# A nanobody against a Streptomyces phosphopantetheine-binding protein

A serine set between an aspartate and a leucine is the landmark of this site on a phosphopantetheine-binding protein from Streptomyces. In carrier proteins, the serine of this motif is where the phosphopantetheine arm attaches.

Target sequence: MINASPVNHEPEQGVVMSQASAESSALERLLEVISDTLEMEVKDGSVSFLGLGGDSLAAIIVAETLREEGLIVEIGDIFSDMPLERVATALQAP

Starting nanobody sequence: QVQLVESGGGLVQAGGSLRLSCAASGRTSDIDHMGWFRQAPGKEREFVAAIYWDRPRAYYADSVKGRFTISRDNAKNTVYLQMNSLKPEDTAVYYCAAIEVPYSGSGGISVYYYWGQGTQVTVSS

A model of the two together, with the target as the first chain:
């Protein structure tokens, strides 16, 4: 049996900062899109979309707005009690 | 199962107005929302406006707020998009969408889209 050795590419020093910066930027954008859609000011990622009173159409619109910007998220992750800071970690760039 | 037919597109000068219509037919009893999306050549599909089928709650993209109005006539299974103060950047193929959100209990939600054929809107400067 052949064990595949992992290719040991040392991450560059900026990789962790780059990912943390991208996640922080994704959270900021998520909160902004939700704030615009629900017409309220949302600054705190510890709340959830359902906790803000979001509905299914609003969740669809948030997901579509993010997709237009290249940020992919499942509508079910938005339309839930999941804290928005955790939703932001599920955002993916294509 | 759901068929959507858009109409009302055309060529208009900047500052002008158009009214789009989208008639739904077939199995329409499960439609939860209807709306409009648009796509210009080489660009991603963009949300424009959407409305609940069973209540007067509507949402608009920021780029069209104050200029576009979505409305519905449930007796005719039809939604409308009144587009005022048109700009060249509004030029696109406009697609009607019907959206079903069958709720599966605690397992989450699924969203299904039905699309019309699209109608061209061209706004000349």
């Amino acid at each position: 049996m052949i064990n595949a050795s992992p290719v040991n590419h040392e991450p560059e020093q900026g990789v962790v900062m780059s990912q943390a910066s991208a996640e922080s930027s994704a959270l900021e954008r998520l909160l902004e899109v939700i704030s615009d859609t629900l017409e309220m000011e949302v600054k705190d990622g510890s709340v959830s979309f359902l906790g803000l009173g979001g509905d299914s159409l609003a969740a669809i619109i948030v997901a579509e707005t993010l997709r237009e910007e290249g940020l992919i998220v499942e509508i079910g992750d938005i339309f839930s009690d999941m804290p928005l800071e955790r939703v932001a970690t599920a955002l993916q760039a294509p | 199962q759901v068929q959507l037919v858009e109409s009302g597109g055309g060529l208009v000068q900047a500052g002008g107005s158009l009214r789009l219509s989208c008639a739904a037919s077939g199995r329409t009893s499960d439609i939860d929302h209807m709306g409009w999306f648009r796509q210009a050549p080489g660009k991603e599909r963009e949300f424009v406006a959407a409305i609940y089928w069973d209540r007067p709650r509507a949402y608009y993209a920021d780029s069209v707020k104050g200029r576009f109005t979505i409305s519905r006539d449930n007796a005719k299974n039809t939604v409308y998009l009144q587009m005022n103060s048109l700009k060249p950047e509004d030029t696109a193929v406009y697609y009607c969408a019907a959206i079903e959100v069958p709720y599966s209990g605690s397992g989450g939600i699924s969203v299904y889209y039905y699309w019309g054929q699209g109608t061209q809107v061209t706004v000349s400067s």

Numbering runs sequentially along each chain and follows no antibody scheme. The serine is the target's Ser56, on a mostly helical surface where hydrophobic Leu57, Ile60, Ile61, Ile75 and Phe79 lie among charged residues such as Asp55, Glu64 and Arg67. The nanobody meets this surface with its three binding loops (CDR1, CDR2 and CDR3) and part of its framework.

Each step makes one or more replacements in the best design so far and is compared with that design. All structures and binding effects here are computed, and none has been checked by experiment.

## CDR3 and CDR2 along the target's Leu57 helix

Step 1. Where I99T is made, this binder's predicted affinity falls steeply. Ile99 in CDR3 only grazes the target's Ile60, and the threonine variant cannot be placed reliably on the target. So light a contact hardly explains the loss, though a polar hydroxyl may be unwelcome beside this hydrophobic surface. Ile99 stays.

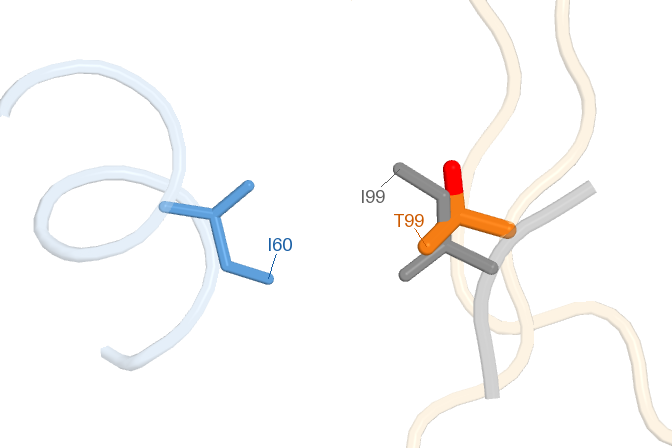
I99T beside the target's Ile60, with the old side chain in gray, the new one in orange and the target in blue. Dashes in these pictures mark polar contacts in a single prediction; the discussion ignores those that don't recur across predictions.

Step 2. What I51L, Y59K, V111P and Y113D produce together is much weaker predicted binding. The binder's Tyr59 lies against the target's Thr37, Leu57, Ala58 and Ile61 and hydrogen-bonds to Asp55. The binder's Ile51 brushes target Leu57, its Val111 rests on Ile60 and Ile75, and its Tyr113 hydrogen-bonds to Glu64. The variant has no dependable bound model and is dropped. Losing the ring at 59 or bringing an acid near Glu64 could each be costly.

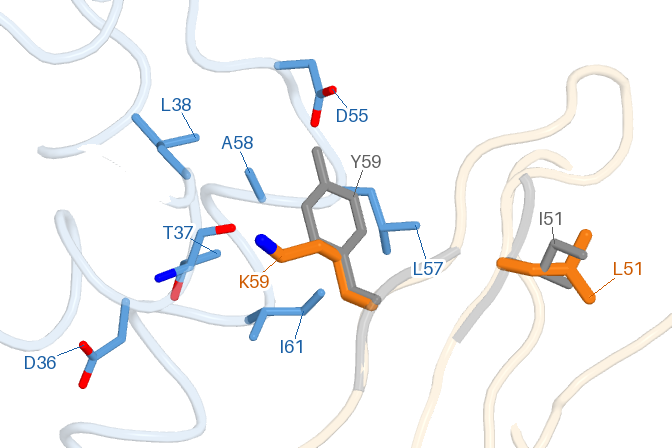
Y59K and I51L laid onto the earlier design's pose, near target Thr37, Asp55, Leu57 and Ile61.

Step 3. The Y59V change badly hurts predicted binding. Valine keeps contact with the target's Leu57 and Ile61 but loses Thr37, Ala58 and the hydrogen bond to Asp55. CDR1 gains contacts with target Ser56 and Ile60, while the framework loses backbone hydrogen bonds to target Arg67 and Glu68. A short hydrophobic side chain apparently does only part of tyrosine's job, and Tyr59 stays.

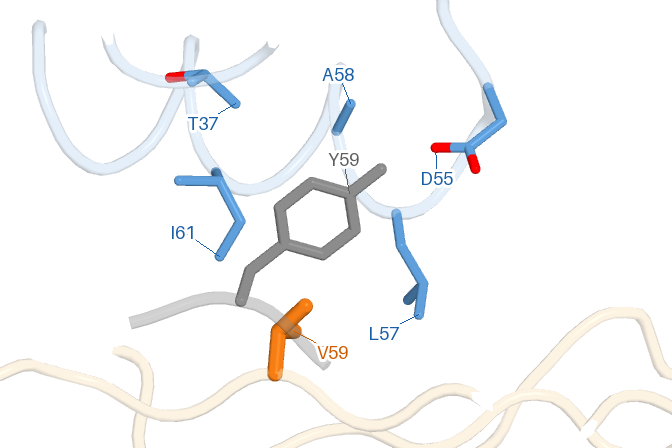
Y59V among target Thr37, Asp55, Leu57, Ala58 and Ile61.

Step 4. With Y59R, modelled affinity drops sharply. Arginine could in principle pair with the target's Asp55, but no convincing complex emerges. A flexible, charged chain is probably a poor cover for target Leu57 and Ile61, where the flat ring sits. The replacement is discarded.

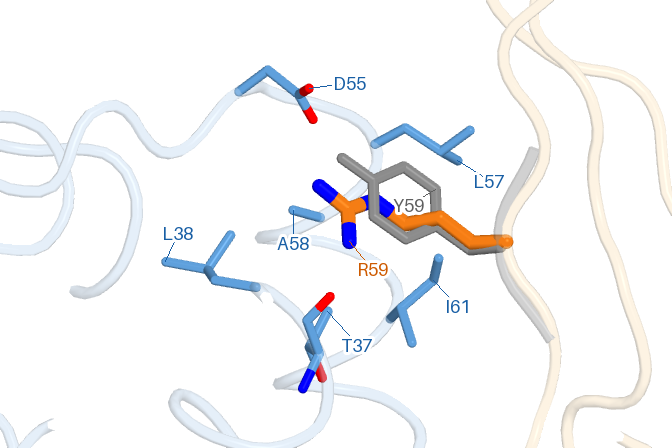
Y59R laid onto the earlier design's pose, near target Thr37, Asp55, Leu57 and Ile61.

## CDR3 over the target's Ile60 and Ile75

Step 5. What V111I produces is far weaker computed binding. The binder's Val111 already touches the target's Ile60 and Ile75, and with isoleucine the nanobody finds no well-defined position. Since the chemistry hardly changes, the added bulk is the likely trouble. The starting design remains the best so far.

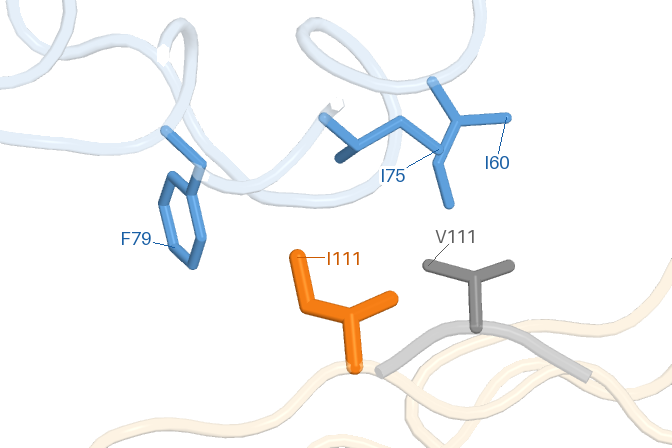
V111I beside target Ile60, Ile75 and Phe79.

Step 6. The combined D30S, G105S, G108S and V111A change helps predicted binding. The binder's Ala111 keeps the contact with target Ile60 and gives up Ile75, while its Ile99 now settles against Ile60 too. Binder positions 30, 105 and 108 make no lasting contact before or after. A smaller residue at 111 may let CDR3 sit closer, or the serines may steady the loop, so no single replacement can take the credit. All four are carried forward.

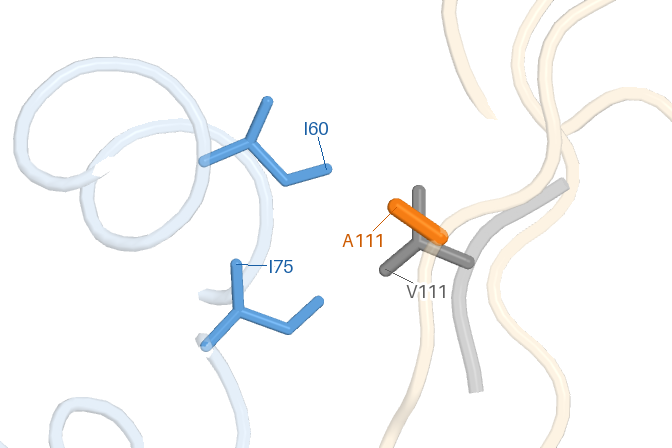
V111A beside target Ile60 and Ile75.

## The binding loops around the target's Asp55, Ser56 and Leu57

Step 7. Where I51W, Y59W, I99F and Y113G are made, predicted affinity plunges. Larger rings replace binder side chains near the target's Leu57 and Ile60, and glycine removes the group that hydrogen-bonds to target Glu64. Crowding is plausible, but the variant's placement is too uncertain to show it. None of these is kept.

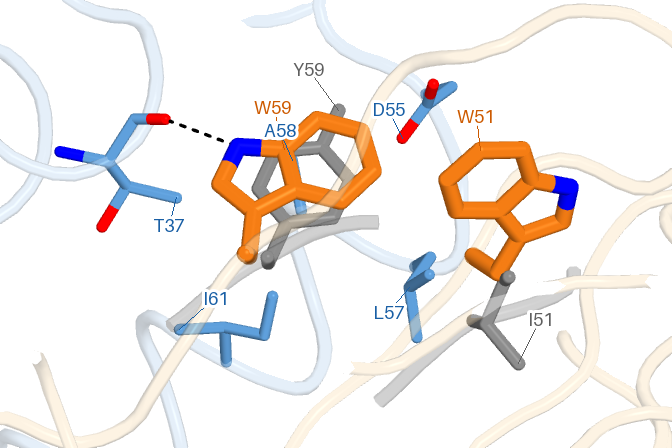
Y59W and I51W near target Thr37, Asp55, Leu57 and Ile61.

Step 8. What H33I, A50G, R57Y and I109Q produce is much weaker modelled binding. The binder's His33 hydrogen bond to target Ser56 gives way to nonpolar contact, its Gly50 scarcely reaches Leu57, and the salt bridge from its Arg57 to Asp55 disappears. Binder position 109 trades packing against target Ser56, Ile75 and Phe79 for a backbone hydrogen bond with Gly76. The nanobody shifts, and its Tyr59 loses the bond to Asp55. New contacts elsewhere apparently cannot repay these losses, and the set is dropped.

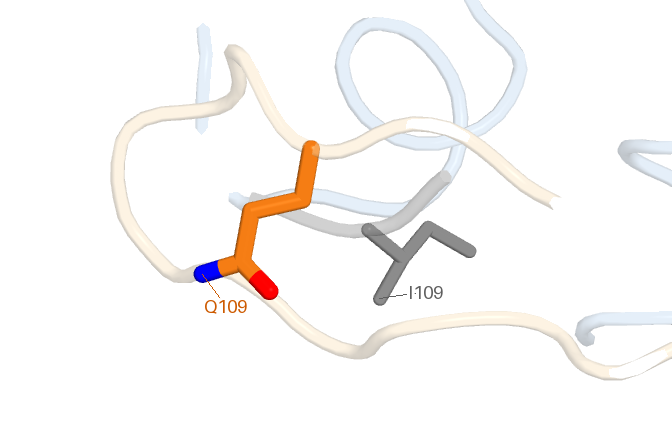
I109Q with the old binder laid onto the new pose and no target residue near enough to draw.

Step 9. The Y112L change improves predicted binding. Neither tyrosine nor leucine at this CDR3 position holds a contact with the target, so the contacts do not explain the gain. An effect on loop shape is possible, as the neighbouring Ala111 and Tyr113 both meet the target. Leu112 joins the best design so far.

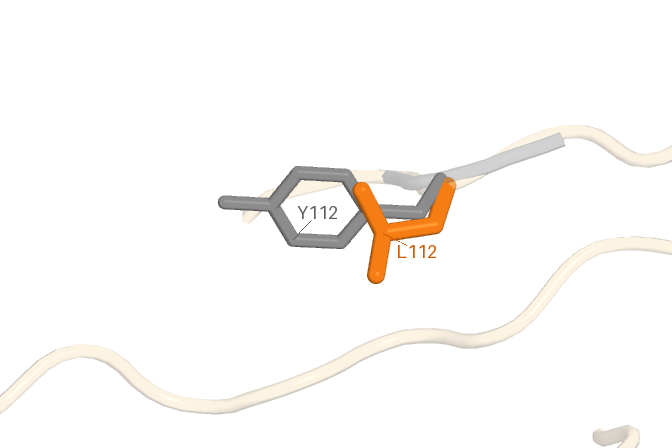
Y112L, with no target residue near enough to draw.

Step 10. Where H33N, Y103Q, A111I and Y113F are made, expected affinity falls a long way. The binder's Asn33 still touches target Leu57 but lacks the hydrogen bond to Ser56, and its Phe113 has no hydroxyl for Glu64. Its Gln103 loses a faint contact with Phe79, and its Ile111 reaches Ile75 while its Ile109 leaves both Ile75 and Ser56. The lost hydrogen bonds and rearranged CDR3 packing may both contribute. Nothing is retained.

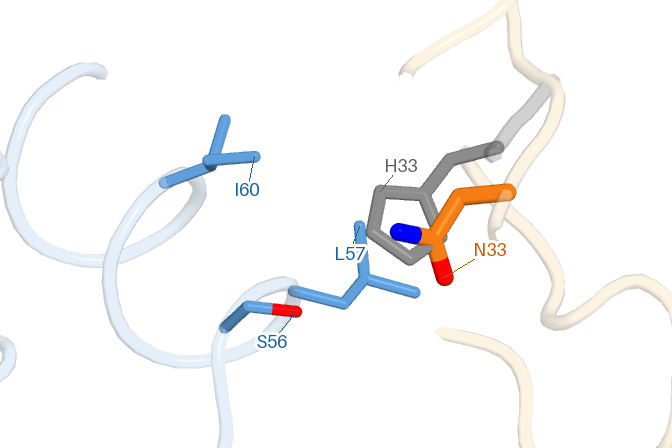
H33N beside target Ser56, Leu57 and Ile60.

Step 11. What Y52V, Y59F, V101M and I109R produce is far weaker predicted binding. Both binder tyrosines hydrogen-bond to the target's Asp55, and their replacements lose those bonds while still touching Leu57. In CDR3, Met101 reaches target Ser56, Ile75 and Phe79, whereas Arg109 keeps only Phe79. The methionine's added packing seems unable to offset the losses, and the variant is set aside.

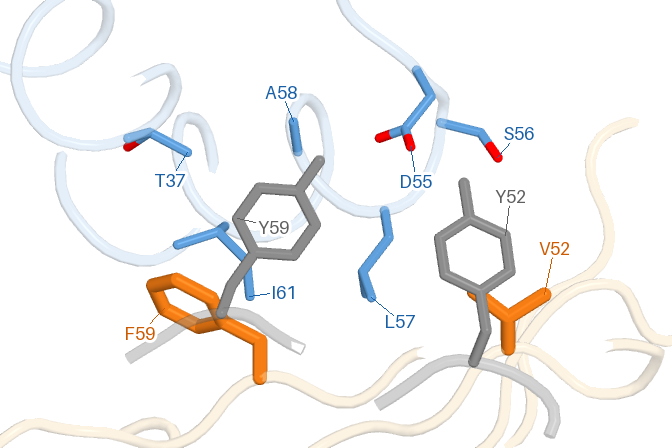
Y59F and Y52V around target Asp55, Ser56, Leu57 and Ile61.

Step 12. The combined H33Y, Y52K, R57W and A111N change severely hurts computed binding. It replaces the binder's hydrogen-bond partner for target Ser56, removes its Tyr52 and Arg57 from Asp55, and puts a polar amide where alanine meets target Ile60. Any of these could matter, and there is no trustworthy complex to separate them. The best design so far is unchanged.

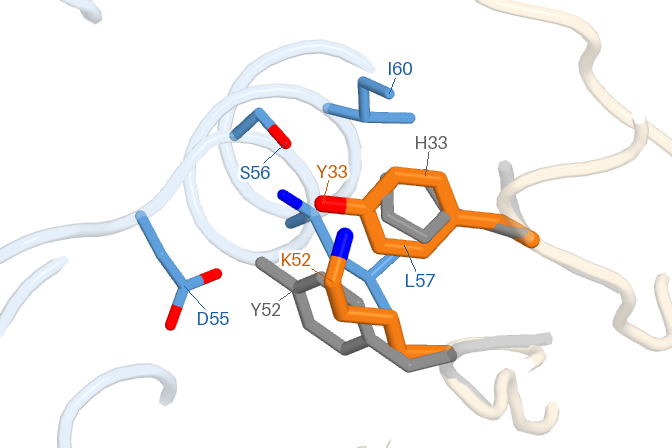
H33Y and Y52K laid onto the earlier design's pose, near target Asp55, Ser56, Leu57 and Ile60.

Step 13. With A50E, I51M, Y59H and Y103R, predicted affinity drops heavily. Beforehand, the binder's Ala50 and Tyr59 rest on target Leu57, its Ile51 skims that residue, and its Tyr103 skims Phe79. The variant's contacts cannot be read with confidence, but a charged glutamate and a more polar ring would probably suit the leucine poorly. All four are discarded.

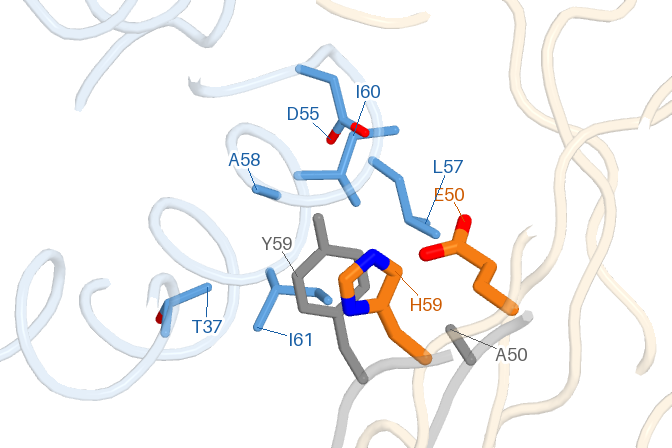
Y59H and A50E near target Asp55, Leu57, Ile60 and Ile61.

## The target's Ile75 to Phe79 patch and the binder's outer loop positions

Step 14. What I109V produces is weaker predicted binding. The binder's valine keeps the backbone hydrogen bond with target Gly76 and the contact with Phe79, but no longer reaches Ser56 or Ile75. Isoleucine's extra carbon appears to help span this patch, and Ile109 stays.

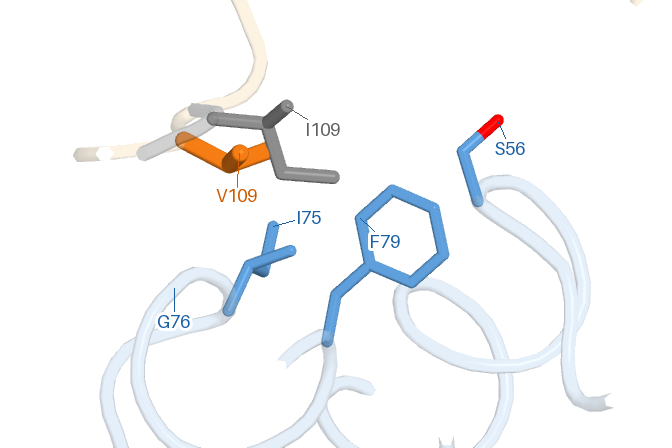
I109V among target Ser56, Ile75, Gly76 and Phe79.

Step 15. The S29F change is about neutral for modelled binding. This CDR1 position has no persistent contact with the target as either serine or phenylalanine, so the ring presumably has nothing to cover. Ser29 is retained.

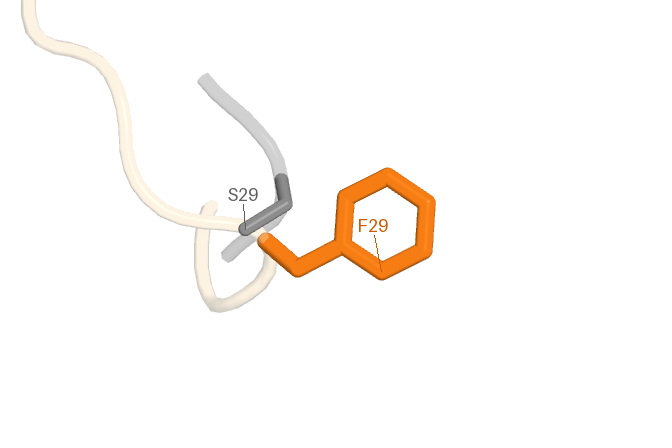
S29F, with no target residue near enough to draw.

Step 16. Where V101L, P102R, S108G and I109V are made, predicted affinity is roughly preserved. The binder's Val109 again loses target Ser56 and Ile75, and its Ala111 leaves Ile60, while its positions 101, 102 and 108 have little or no contact either way. Its Tyr52, however, gains hydrogen bonds to the side chain and backbone of target Ser56. These may offset the cost of valine, though their cause is unclear. The set is not carried forward.

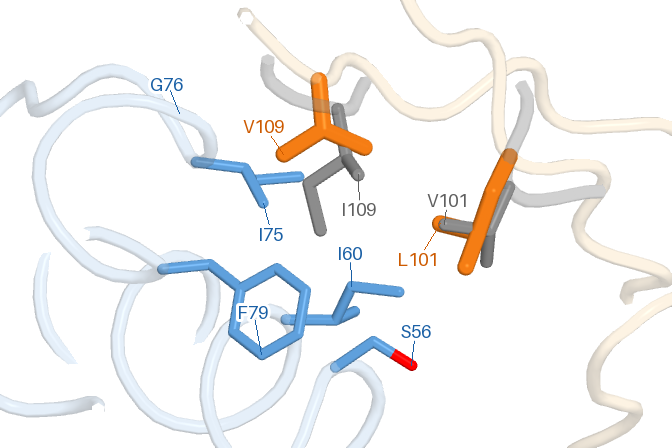
I109V and V101L near target Ser56, Ile60, Ile75, Gly76 and Phe79.

## Polar partners of the target's Asp55 and Ser56

Step 17. What R57K, Y59F, Y103Q and S108T produce is much weaker expected binding. The binder's Phe59 keeps tyrosine's packing against target Thr37, Leu57, Ala58 and Ile61 but cannot hydrogen-bond to Asp55, and its Lys57 fails to keep arginine's salt bridge there. Binder positions 103 and 108 have only marginal contacts to lose. This points to the polar bonds with Asp55, although neither replacement is tested alone. The variant is dropped.

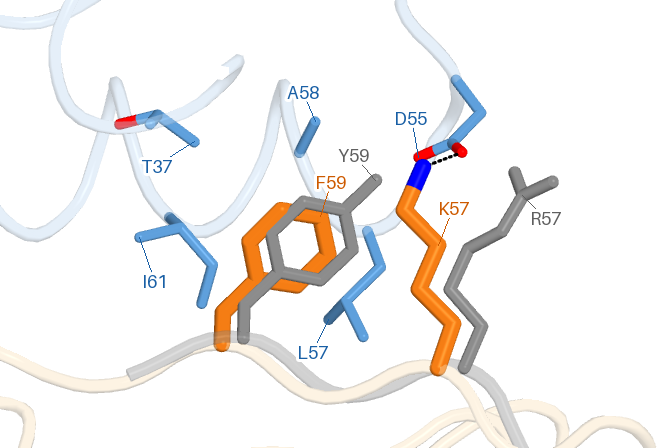
Y59F and R57K near target Thr37, Asp55, Leu57 and Ile61.

Step 18. The combined H33F, S108G, I109L and S110G change greatly hurts predicted binding. The binder's Phe33 touches target Leu57 without bonding to Ser56. Its Leu109 keeps Ile75 and Phe79 but loses Ser56 and the backbone bond with Gly76, and its Ile99 comes away from Ile60. The glycines, which make no stable contact, may also loosen CDR3. None is kept.

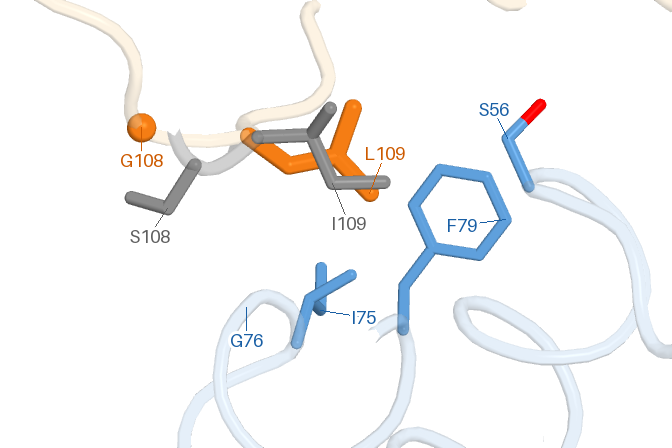
I109L and S108G near target Ser56, Ile75, Gly76 and Phe79.

Step 19. Where H33I, Y52R, I99V and Y113H are made, computed affinity falls sharply. The replacements alter the binder's hydrogen-bond partners for target Ser56, Asp55 and Glu64 and shorten a side chain resting on Ile60. No reliable bound arrangement results, so the cause cannot be narrowed further. The set is discarded.

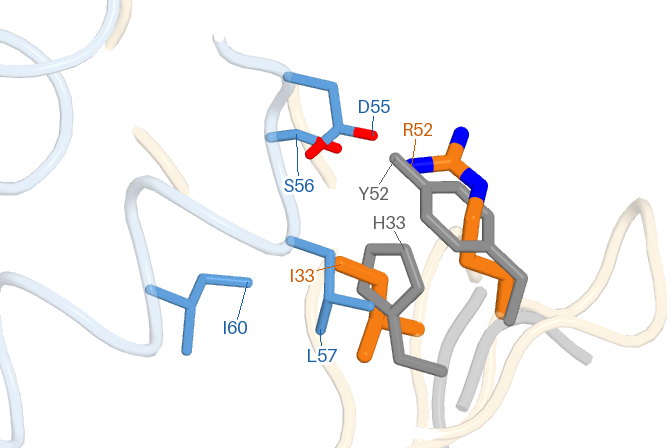
H33I and Y52R near target Asp55, Ser56, Leu57 and Ile60.

## The whole interface

The best design overall is the one from step 9, carrying D30S, G105S, G108S, V111A and Y112L. It is predicted to bind far better than the starting nanobody, and its interface is modelled with confidence.

Final sequence: QVQLVESGGGLVQAGGSLRLSCAASGRTSSIDHMGWFRQAPGKEREFVAAIYWDRPRAYYADSVKGRFTISRDNAKNTVYLQMNSLKPEDTAVYYCAAIEVPYSSSGSISALYYWGQGTQVTVSS

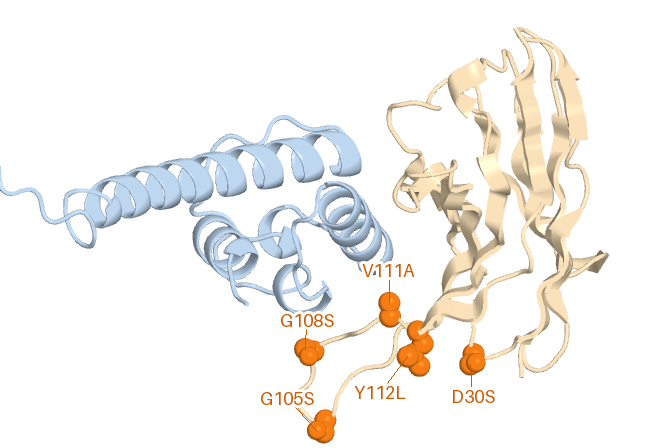
The final complex, with the target in pale blue, the binder in pale orange and side chains that differ from the start as orange spheres.

The predictions favor a binder that covers the target's Leu57 while supplying polar partners to Asp55 and Ser56. In CDR2, that means tyrosines at 52 and 59, whose rings lie on the leucine and whose hydroxyls can reach the aspartate, along with arginine at 57 for the salt bridge and a small nonpolar Ala50. In CDR1, His33 both touches the leucine and bonds to the serine. The case for Tyr59 is strongest, because the others are changed only in combination.

In CDR3, the predictions favor closely sized hydrophobic side chains: Ile99 and a small residue at 111 against target Ile60, and Ile109 across target Ile75 and Phe79. Leucine is preferred to tyrosine at binder position 112, despite making no steady contact. The binder's Tyr113 bonds to target Glu64. Its framework, never varied here, adds Phe37 and Phe47 against target Glu64 and Ile61, and salt bridges from Glu44, Arg45 and Lys65 to target Arg67, Glu64 and Glu39, respectively.

The models argue against giving up the bonds to target Asp55 and Ser56, placing charged or polar side chains at the binder's hydrophobic contacts, enlarging position 111 or shortening position 109. Even a replacement that adds or removes a single carbon can cost predicted affinity on this surface.